Interface mutations in a minibinder designed against a 3CxxC-type domain-containing protein

The target is a 3CxxC-type domain-containing protein from Euteleosteomorpha.

Target sequence: MEPLDWKRIFQEEAKTLHHAHTWQLLFDDTITPDLPNPGWQKYIRNTSARFRCTLCGRTWPSNRVMVTFHMQLISNMGFVKVRPLRQNCKRCKNAPMVKPSVEFDNIKILMENLIEKIKIKCYNEKRDSSHKPFRSQEVKSPHEPDHCEGCKLGICTKV

Starting sequence of the 71-residue minibinder: QQKEATPAELIDLMDELMLSAYETDDPERRQFYRQLYERLFDAFKQGASSSELYRLMEEIRREKREFDAQQ

Predicted structure:
């Protein structure tokens, strides 16, 4: 799923916000997952995705893909910065980190959970802290921390 | 007849810049688009007026068009 699909799904789920603020989701791979800038709230979640190496074309699935969200309401506009964390190919020497491809159902689950977190963190609504689990896929290979951006950043621990 | 940025126009340009940065693998292009975004976001965060934002957005659009045309 491409970034425009994430933004479309976000806008659909944001309709459940009953406030007059405009919210936008922006892709930003420079945010530091655990250390939001002052005034920003963080939300980090695991999902399932597939990857494709840009050097050799190898693809691999993973059920351990961290997605970082930073959210802030500024001057009556809501901002979400999203950074899906990357992986690289275990077979290629010096393979570049590549973006995850997340299926529609899991993007929708991420956005539903994100909107609930926005209500809690940005609007002070009292809500259950429960969230909808992502849909996993079959993964035969063990997770390899050296090829996972999230693990290198210390994010892939327990969420 | 003052030329002023609307919230929607501001958000649309921020989104265009950040998406352009996110989708390219060229470090030079990525840095260029991020620099444009940071100028706009910082001005907004520091309370620039709608007229100031409008003028900055026109400048940013022109710079992006010129950069993209070189490619």

All structures and binding outcomes described here are computational predictions, not experimental measurements.

Round 1 introduces M18V+F41L into the starting binder, and the variant ranks lower. In the binder's second helix, F41 lies against target W40, I74 and F79, whereas leucine reaches only F79. In the first helix, position 18 exchanges target D28 for L26 and F27, and elsewhere binder R30 loses its salt bridge to target D29. Poorer coverage of the hydrophobic patch is a plausible cause, although this round cannot separate the two mutations.

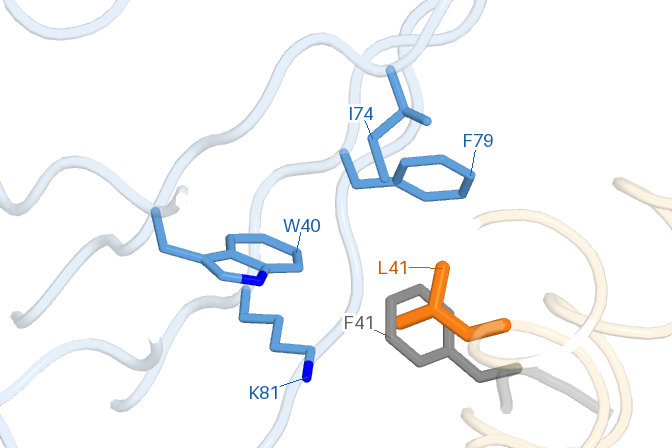
Binder mutation F41L, with the old side chain in gray, the new one in orange, and target W40, I74, F79 and K81 in blue. Throughout, dashed lines are the polar contacts of just the one model drawn; only those that persist from model to model count as bonds in the text.

In round 2, Y22R greatly reduces predicted binding relative to the starting design. Binder Y22, in the first helix, rests against target P3, F27, D29 and K99 and makes a backbone hydrogen bond with K99. With arginine, the binder can no longer be placed reliably on the target. A flexible, charged chain is probably a poor substitute for a flat ring here, even with an aspartate nearby.

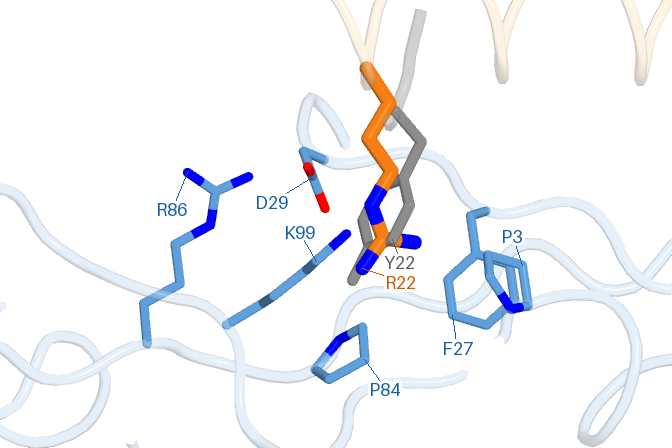
Binder mutation Y22R among target P3, F27, D29, P84, R86 and K99.

Round 3 tests F44Q, which ranks far below the starting design. From the binder's second helix, F44 contacts target I74, S75, M77 and F79, a largely nonpolar surface. The glutamine variant has no dependable binding mode, which suggests that a polar amide cannot replace the hydrophobic packing of the ring.

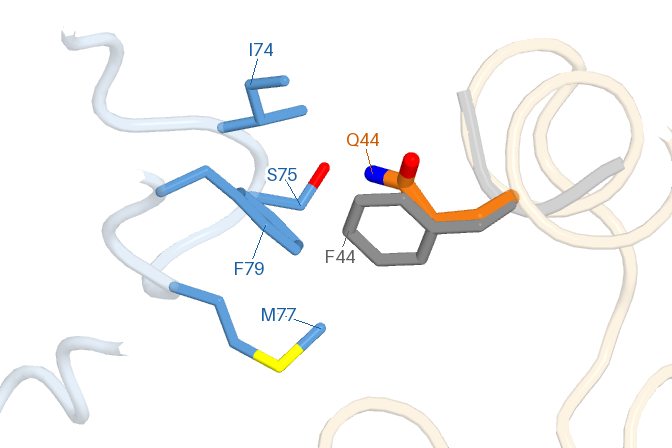
Binder mutation F44Q, overlaid on the earlier design's pose, with target I74, S75, M77 and F79.

The pair in round 4, R30Y+F41A, is expected to reduce affinity sharply. Both positions lie in the binder's second helix. Tyrosine lacks the charge that pairs binder R30 with target D29, and alanine lacks the ring that covers target W40, I74 and F79. Either loss could matter, and the modelled complex is too uncertain to distinguish them.

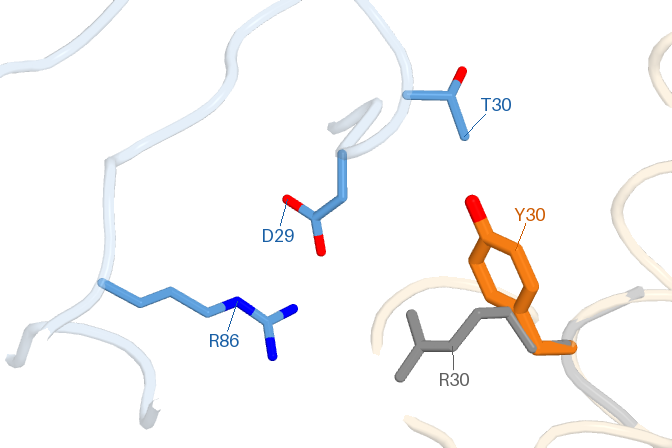
Binder mutation R30Y beside target D29, T30 and R86.

Round 5 combines D15E+Y22K, and predicted binding falls far below that of the starting design. Binder D15, in the first helix, touches target L26 and forms a salt bridge with target K7. Glutamate keeps that charge on a longer chain, while lysine removes the ring at position 22. No reliable arrangement emerges. The resemblance to Y22R points toward the lysine, but D15E is not tested separately.

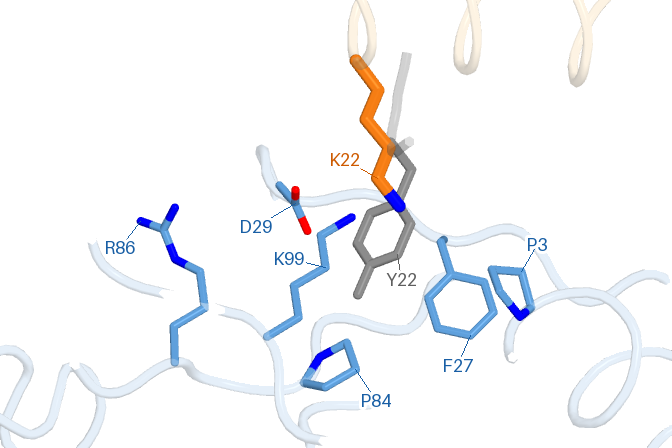
Binder mutation Y22K with target residues including P3, F27, D29 and K99.

With Y22H in round 6, the design ranks lower. Histidine retains contact with target P3, F27 and K99, keeps the backbone hydrogen bond and adds another hydrogen bond to K99, but it no longer touches target D29. The penalty is milder than for arginine, so the smaller ring may preserve part of the tyrosine's packing. The added hydrogen bond apparently does not make up the difference.

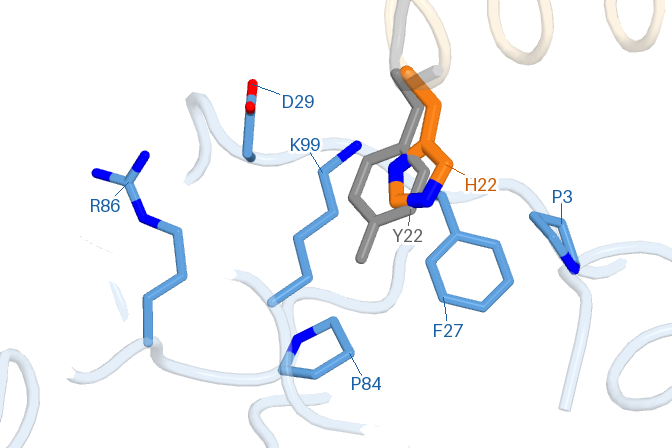
Binder mutation Y22H near target P3, F27, D29, P84, R86 and K99.

Round 7 places L10N+E23H in the first helix, and predicted binding is reduced. Binder L10 lies against target M77, whereas asparagine finds no stable partner. Histidine at position 23 removes a negative charge near target E2 but only grazes E2 and P3. Binder I11 also loses target T22, and binder R30 its salt bridge to target D29. These losses seem to outweigh any relief of repulsion.

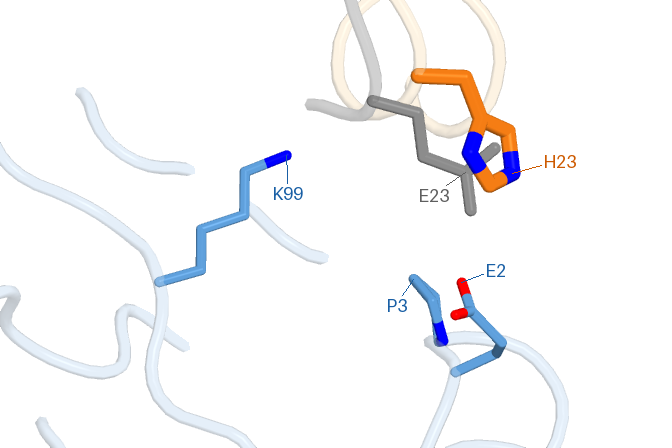
Binder mutation E23H with target E2, P3 and K99.

In round 8, M14T+L19P ranks far lower, and the starting sequence remains the best design so far. Binder M14 and L19 contact target F79 and P3, respectively, but the variant cannot be positioned with confidence. Proline interrupts helical hydrogen bonding, and threonine favors helices less than methionine does, so the pair may disturb the first helix as well as its contacts.

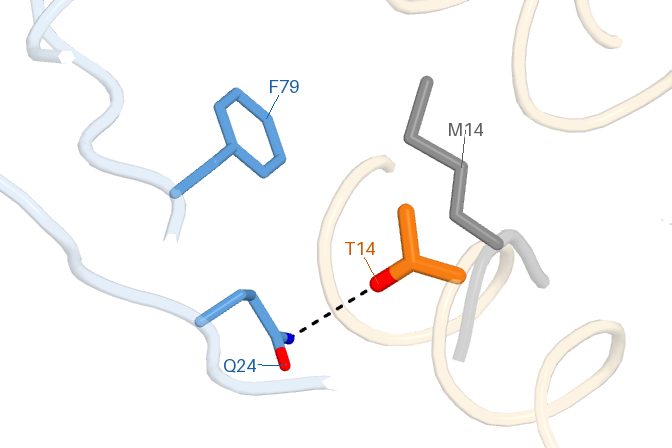
Binder mutation M14T beside target Q24 and F79.

Round 9 introduces M14L+R29A, and predicted binding is improved. Leucine at binder position 14 meets target F79 as methionine does, and position 29, in the second helix, has no persistent target contact before or after. Elsewhere, binder R30 no longer lies near the like charge of target R86. The less flexible leucine may help, but the contacts do not clearly explain the gain. Both mutations are carried forward.

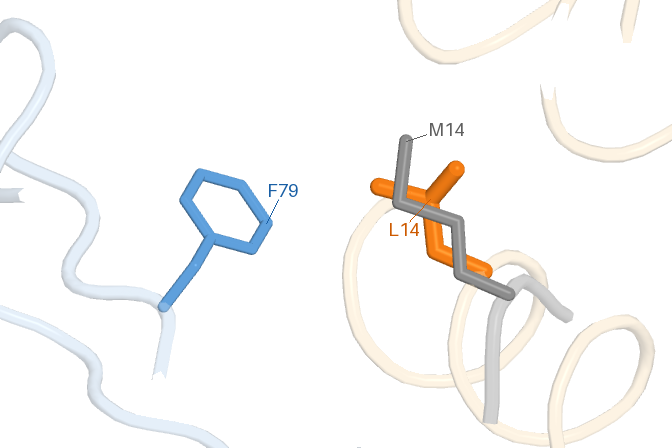
Binder mutation M14L next to target F79.

Round 10 adds L10F+E23K, and the result ranks higher than the round 9 design. Binder F10 keeps the contact with target M77 using a larger nonpolar side chain. Binder K23 settles against target P3, which the glutamate only brushes, and its positive charge may better suit the nearby target E2. Neighboring contacts shift too: binder L14 moves from target F79 to L26, binder L19 gains target K7, and binder Y37 loses target L26. Neither mutation can be credited alone, and both enter the best design so far.

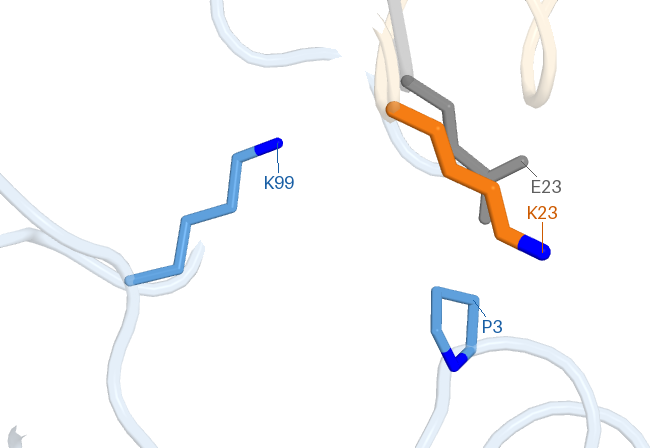
Binder mutation E23K with target P3 and K99.

D15M, in round 11, is expected to reduce affinity relative to the round 10 design. Methionine lies against target K7 and L26 but cannot form the aspartate's salt bridge with K7. Binder M18 and L19 pick up target F27 and L4, respectively, while binder L14 loses target L26 and binder L19 loses target K7. The charge pair appears to be worth more than the new nonpolar contacts, and D15 is retained.

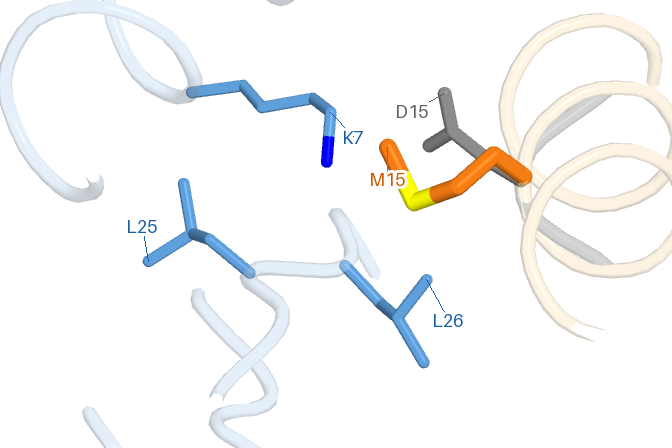
Binder mutation D15M alongside target K7, L25 and L26.

Round 12 tests R30K, and predicted binding is greatly improved. Lysine preserves the salt bridge to target D29 and, unlike the arginine, does not sit close to the positive charge of target K99. Binder M18 gains target K81, although a few contacts lapse, including that of binder Y22 with target P3. The more compact charged group may reach the aspartate with less repulsion, though the contact changes are modest for so large an effect. R30K joins the best design so far.

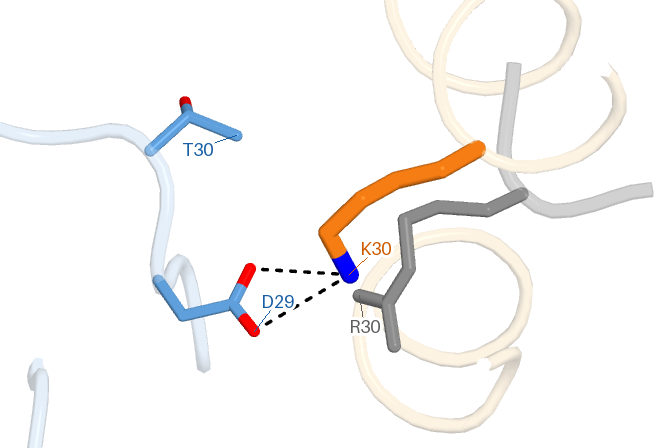
Binder mutation R30K beside target D29 and T30.

In round 13, Y22I+Y37L ranks far below the round 12 design. In that design, binder Y22 contacts target F27, D29 and K99, while binder Y37, in the second helix, hydrogen bonds to the target loop residues D28 and T30. The aliphatic replacements offer neither rings nor hydroxyl groups, which may be why no well-defined complex is predicted.

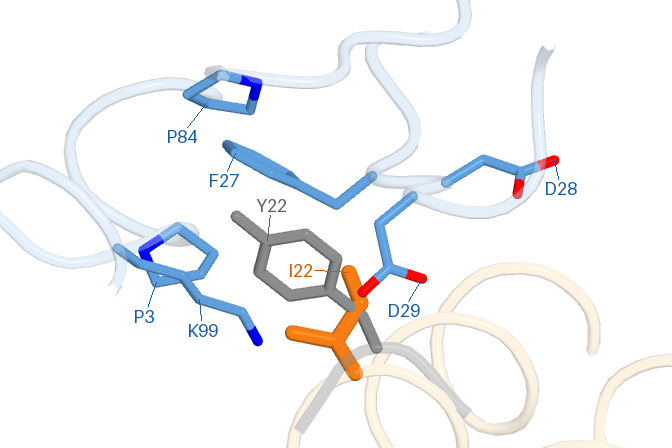
Binder mutation Y22I, overlaid on the earlier design's pose, with target residues including F27, D29 and K99.

Round 14 changes the same positions with Y22V+Y37N, and predicted binding is again severely reduced. The binder's placement is too uncertain for new contacts to be read. Valine is probably too small to span target F27, D29 and K99, and asparagine, though able to hydrogen bond, may be too short to reach target D28 and T30. Their separate costs are unknown.

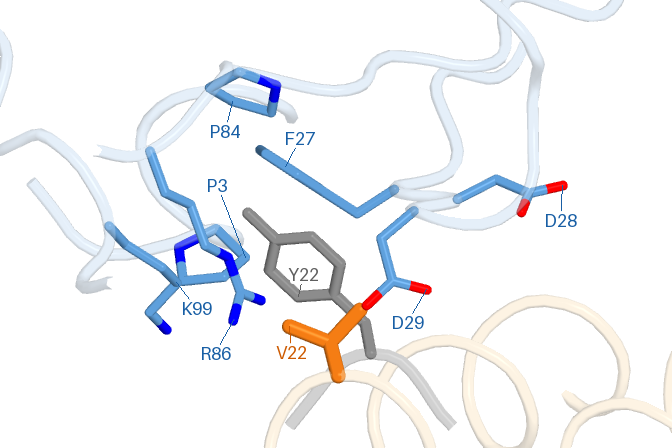
Binder mutation Y22V among target residues including P3, F27, D28, D29 and K99.

The round 15 variant, F10Q+I11M, ranks lower than the best design so far. Binder F10 by now rests on target F79, whereas glutamine contacts target M77 instead. Methionine at position 11 keeps the isoleucine's contacts with target Q24, M77 and F79 and adds T22. Binder R34 gains polar bonds to target D28 and T30, but binder L14 and M18 both lose target L26. Looser hydrophobic packing along the first helix is a possible explanation.

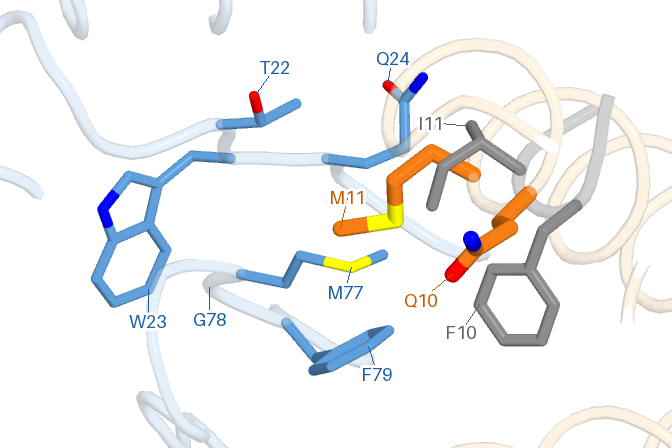
Binder mutations F10Q+I11M with target residues including T22, Q24, M77 and F79.

Round 16 brings in L14Q+Y22W, which is expected to reduce affinity substantially. Tryptophan keeps the tyrosine's contacts, including the backbone hydrogen bond with target K99, and also reaches target P84. Glutamine only skims target Q24, L26 and F79, where leucine sits against L26, and binder Y37 loses its hydrogen bond to target D28. A polar group on this nonpolar surface could account for the result, but a cost from the bulkier tryptophan cannot be excluded.

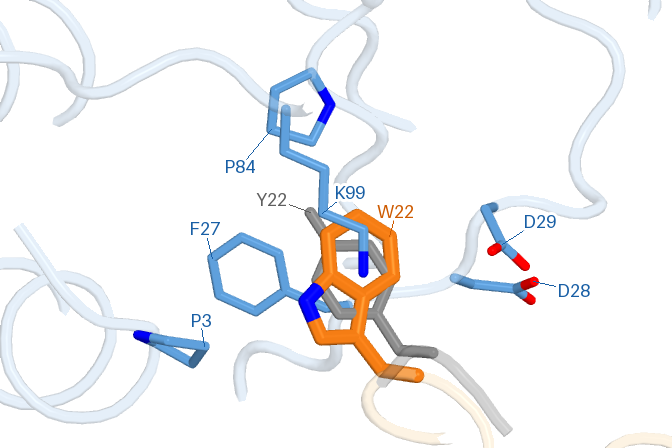
Binder mutation Y22W near target P3, F27, D28, D29, P84 and K99.

With F41W in round 17, predicted binding is essentially unchanged. Tryptophan covers target W40, I74 and F79 just as phenylalanine does. Among the changes elsewhere, binder R34 gains a salt bridge to target D29 and binder F10 loses target F79. The patch seems to accept a larger aromatic ring without rewarding it, and the best design so far keeps F41.

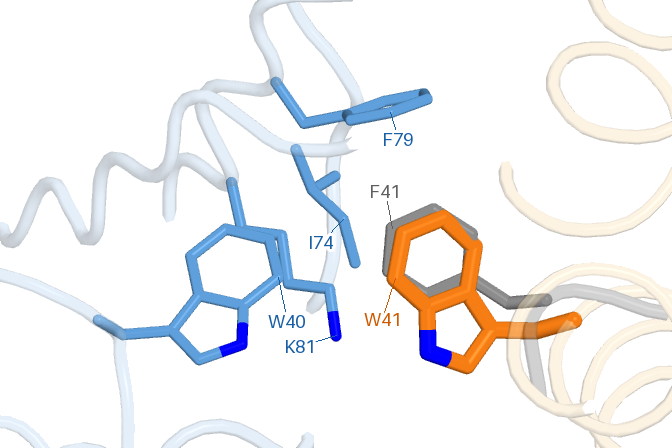
Binder mutation F41W with target W40, I74, F79 and K81.

Round 18 tests F41L by itself, and the variant ranks far lower. As in round 1, leucine holds on to target F79 but loses W40 and I74. With no accompanying mutation, the decline can now be assigned to this substitution. Hydrophobicity alone appears insufficient, and the side chain probably needs enough breadth to bridge the patch.

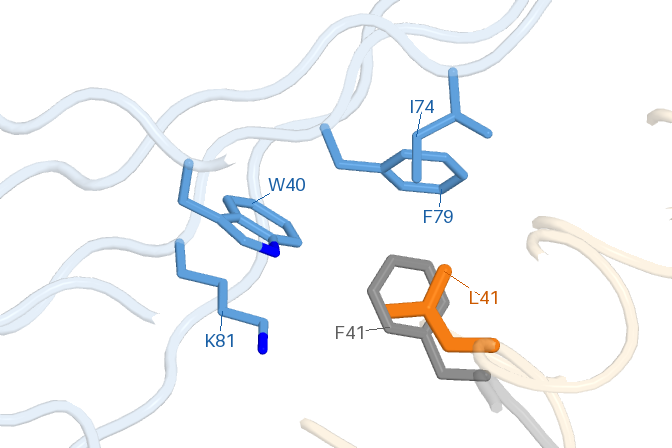
Binder mutation F41L beside target W40, I74, F79 and K81.

In round 19, Y22L+F41Y greatly reduces predicted binding and leaves no trustworthy model of the complex. Leucine removes the ring that meets target F27, D29 and K99, while tyrosine brings a hydroxyl group to the position facing target W40, I74 and F79. Earlier results at binder position 22 make the leucine a likely contributor, and the effect of F41Y remains unresolved.

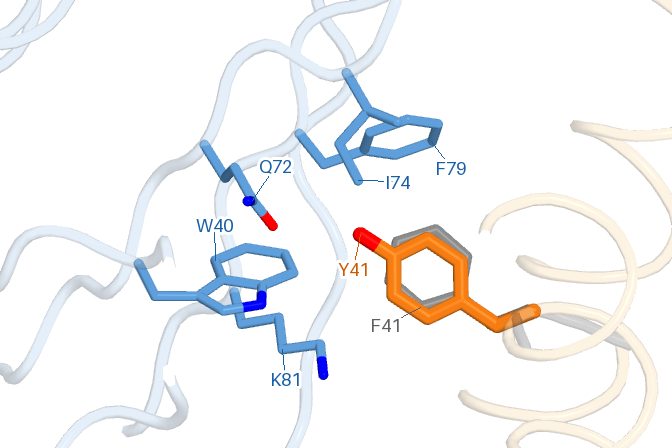
Binder mutation F41Y, overlaid on the earlier design's pose, with target W40, Q72, I74, F79 and K81.

The best design overall is that of round 12, which carries L10F+M14L+E23K+R29A+R30K. It ranks far higher than the starting design, and its interface is predicted with confidence.

Final sequence: QQKEATPAEFIDLLDELMLSAYKTDDPEAKQFYRQLYERLFDAFKQGASSSELYRLMEEIRREKREFDAQQ

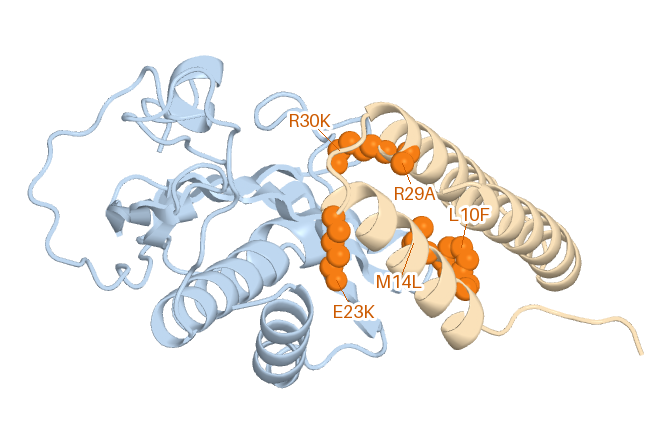
The whole final complex, with the target in pale blue, the binder in pale orange, and side chains that differ from the start as orange spheres.

Taken together, the predictions favor a binder that covers the target's hydrophobic surface at W40, I74, M77 and F79 with aromatic side chains: phenylalanine or tryptophan at binder position 41 and phenylalanine at 44. Nonpolar residues at binder positions 10, 11, 14 and 18 extend this packing toward target L26, although they are only varied in pairs. At binder position 22, facing target F27, D29 and K99, every design that replaces the tyrosine ranks lower.

Around this core, the predictions favor complementary charges, with aspartate at binder position 15 for target K7 and lysine in preference to arginine at 30 for target D29. Binder Y37 supplies hydrogen bonds to target D28 and T30, though its own contribution, like those of binder K23 and A29, is not isolated. The binder changes most clearly disfavored are leucine at 41, glutamine at 44, arginine or histidine at 22, and exchanging the charge at 15 for methionine. On the weaker evidence of paired mutations, the predictions also argue against polar residues at 10 and 14 and proline at 19.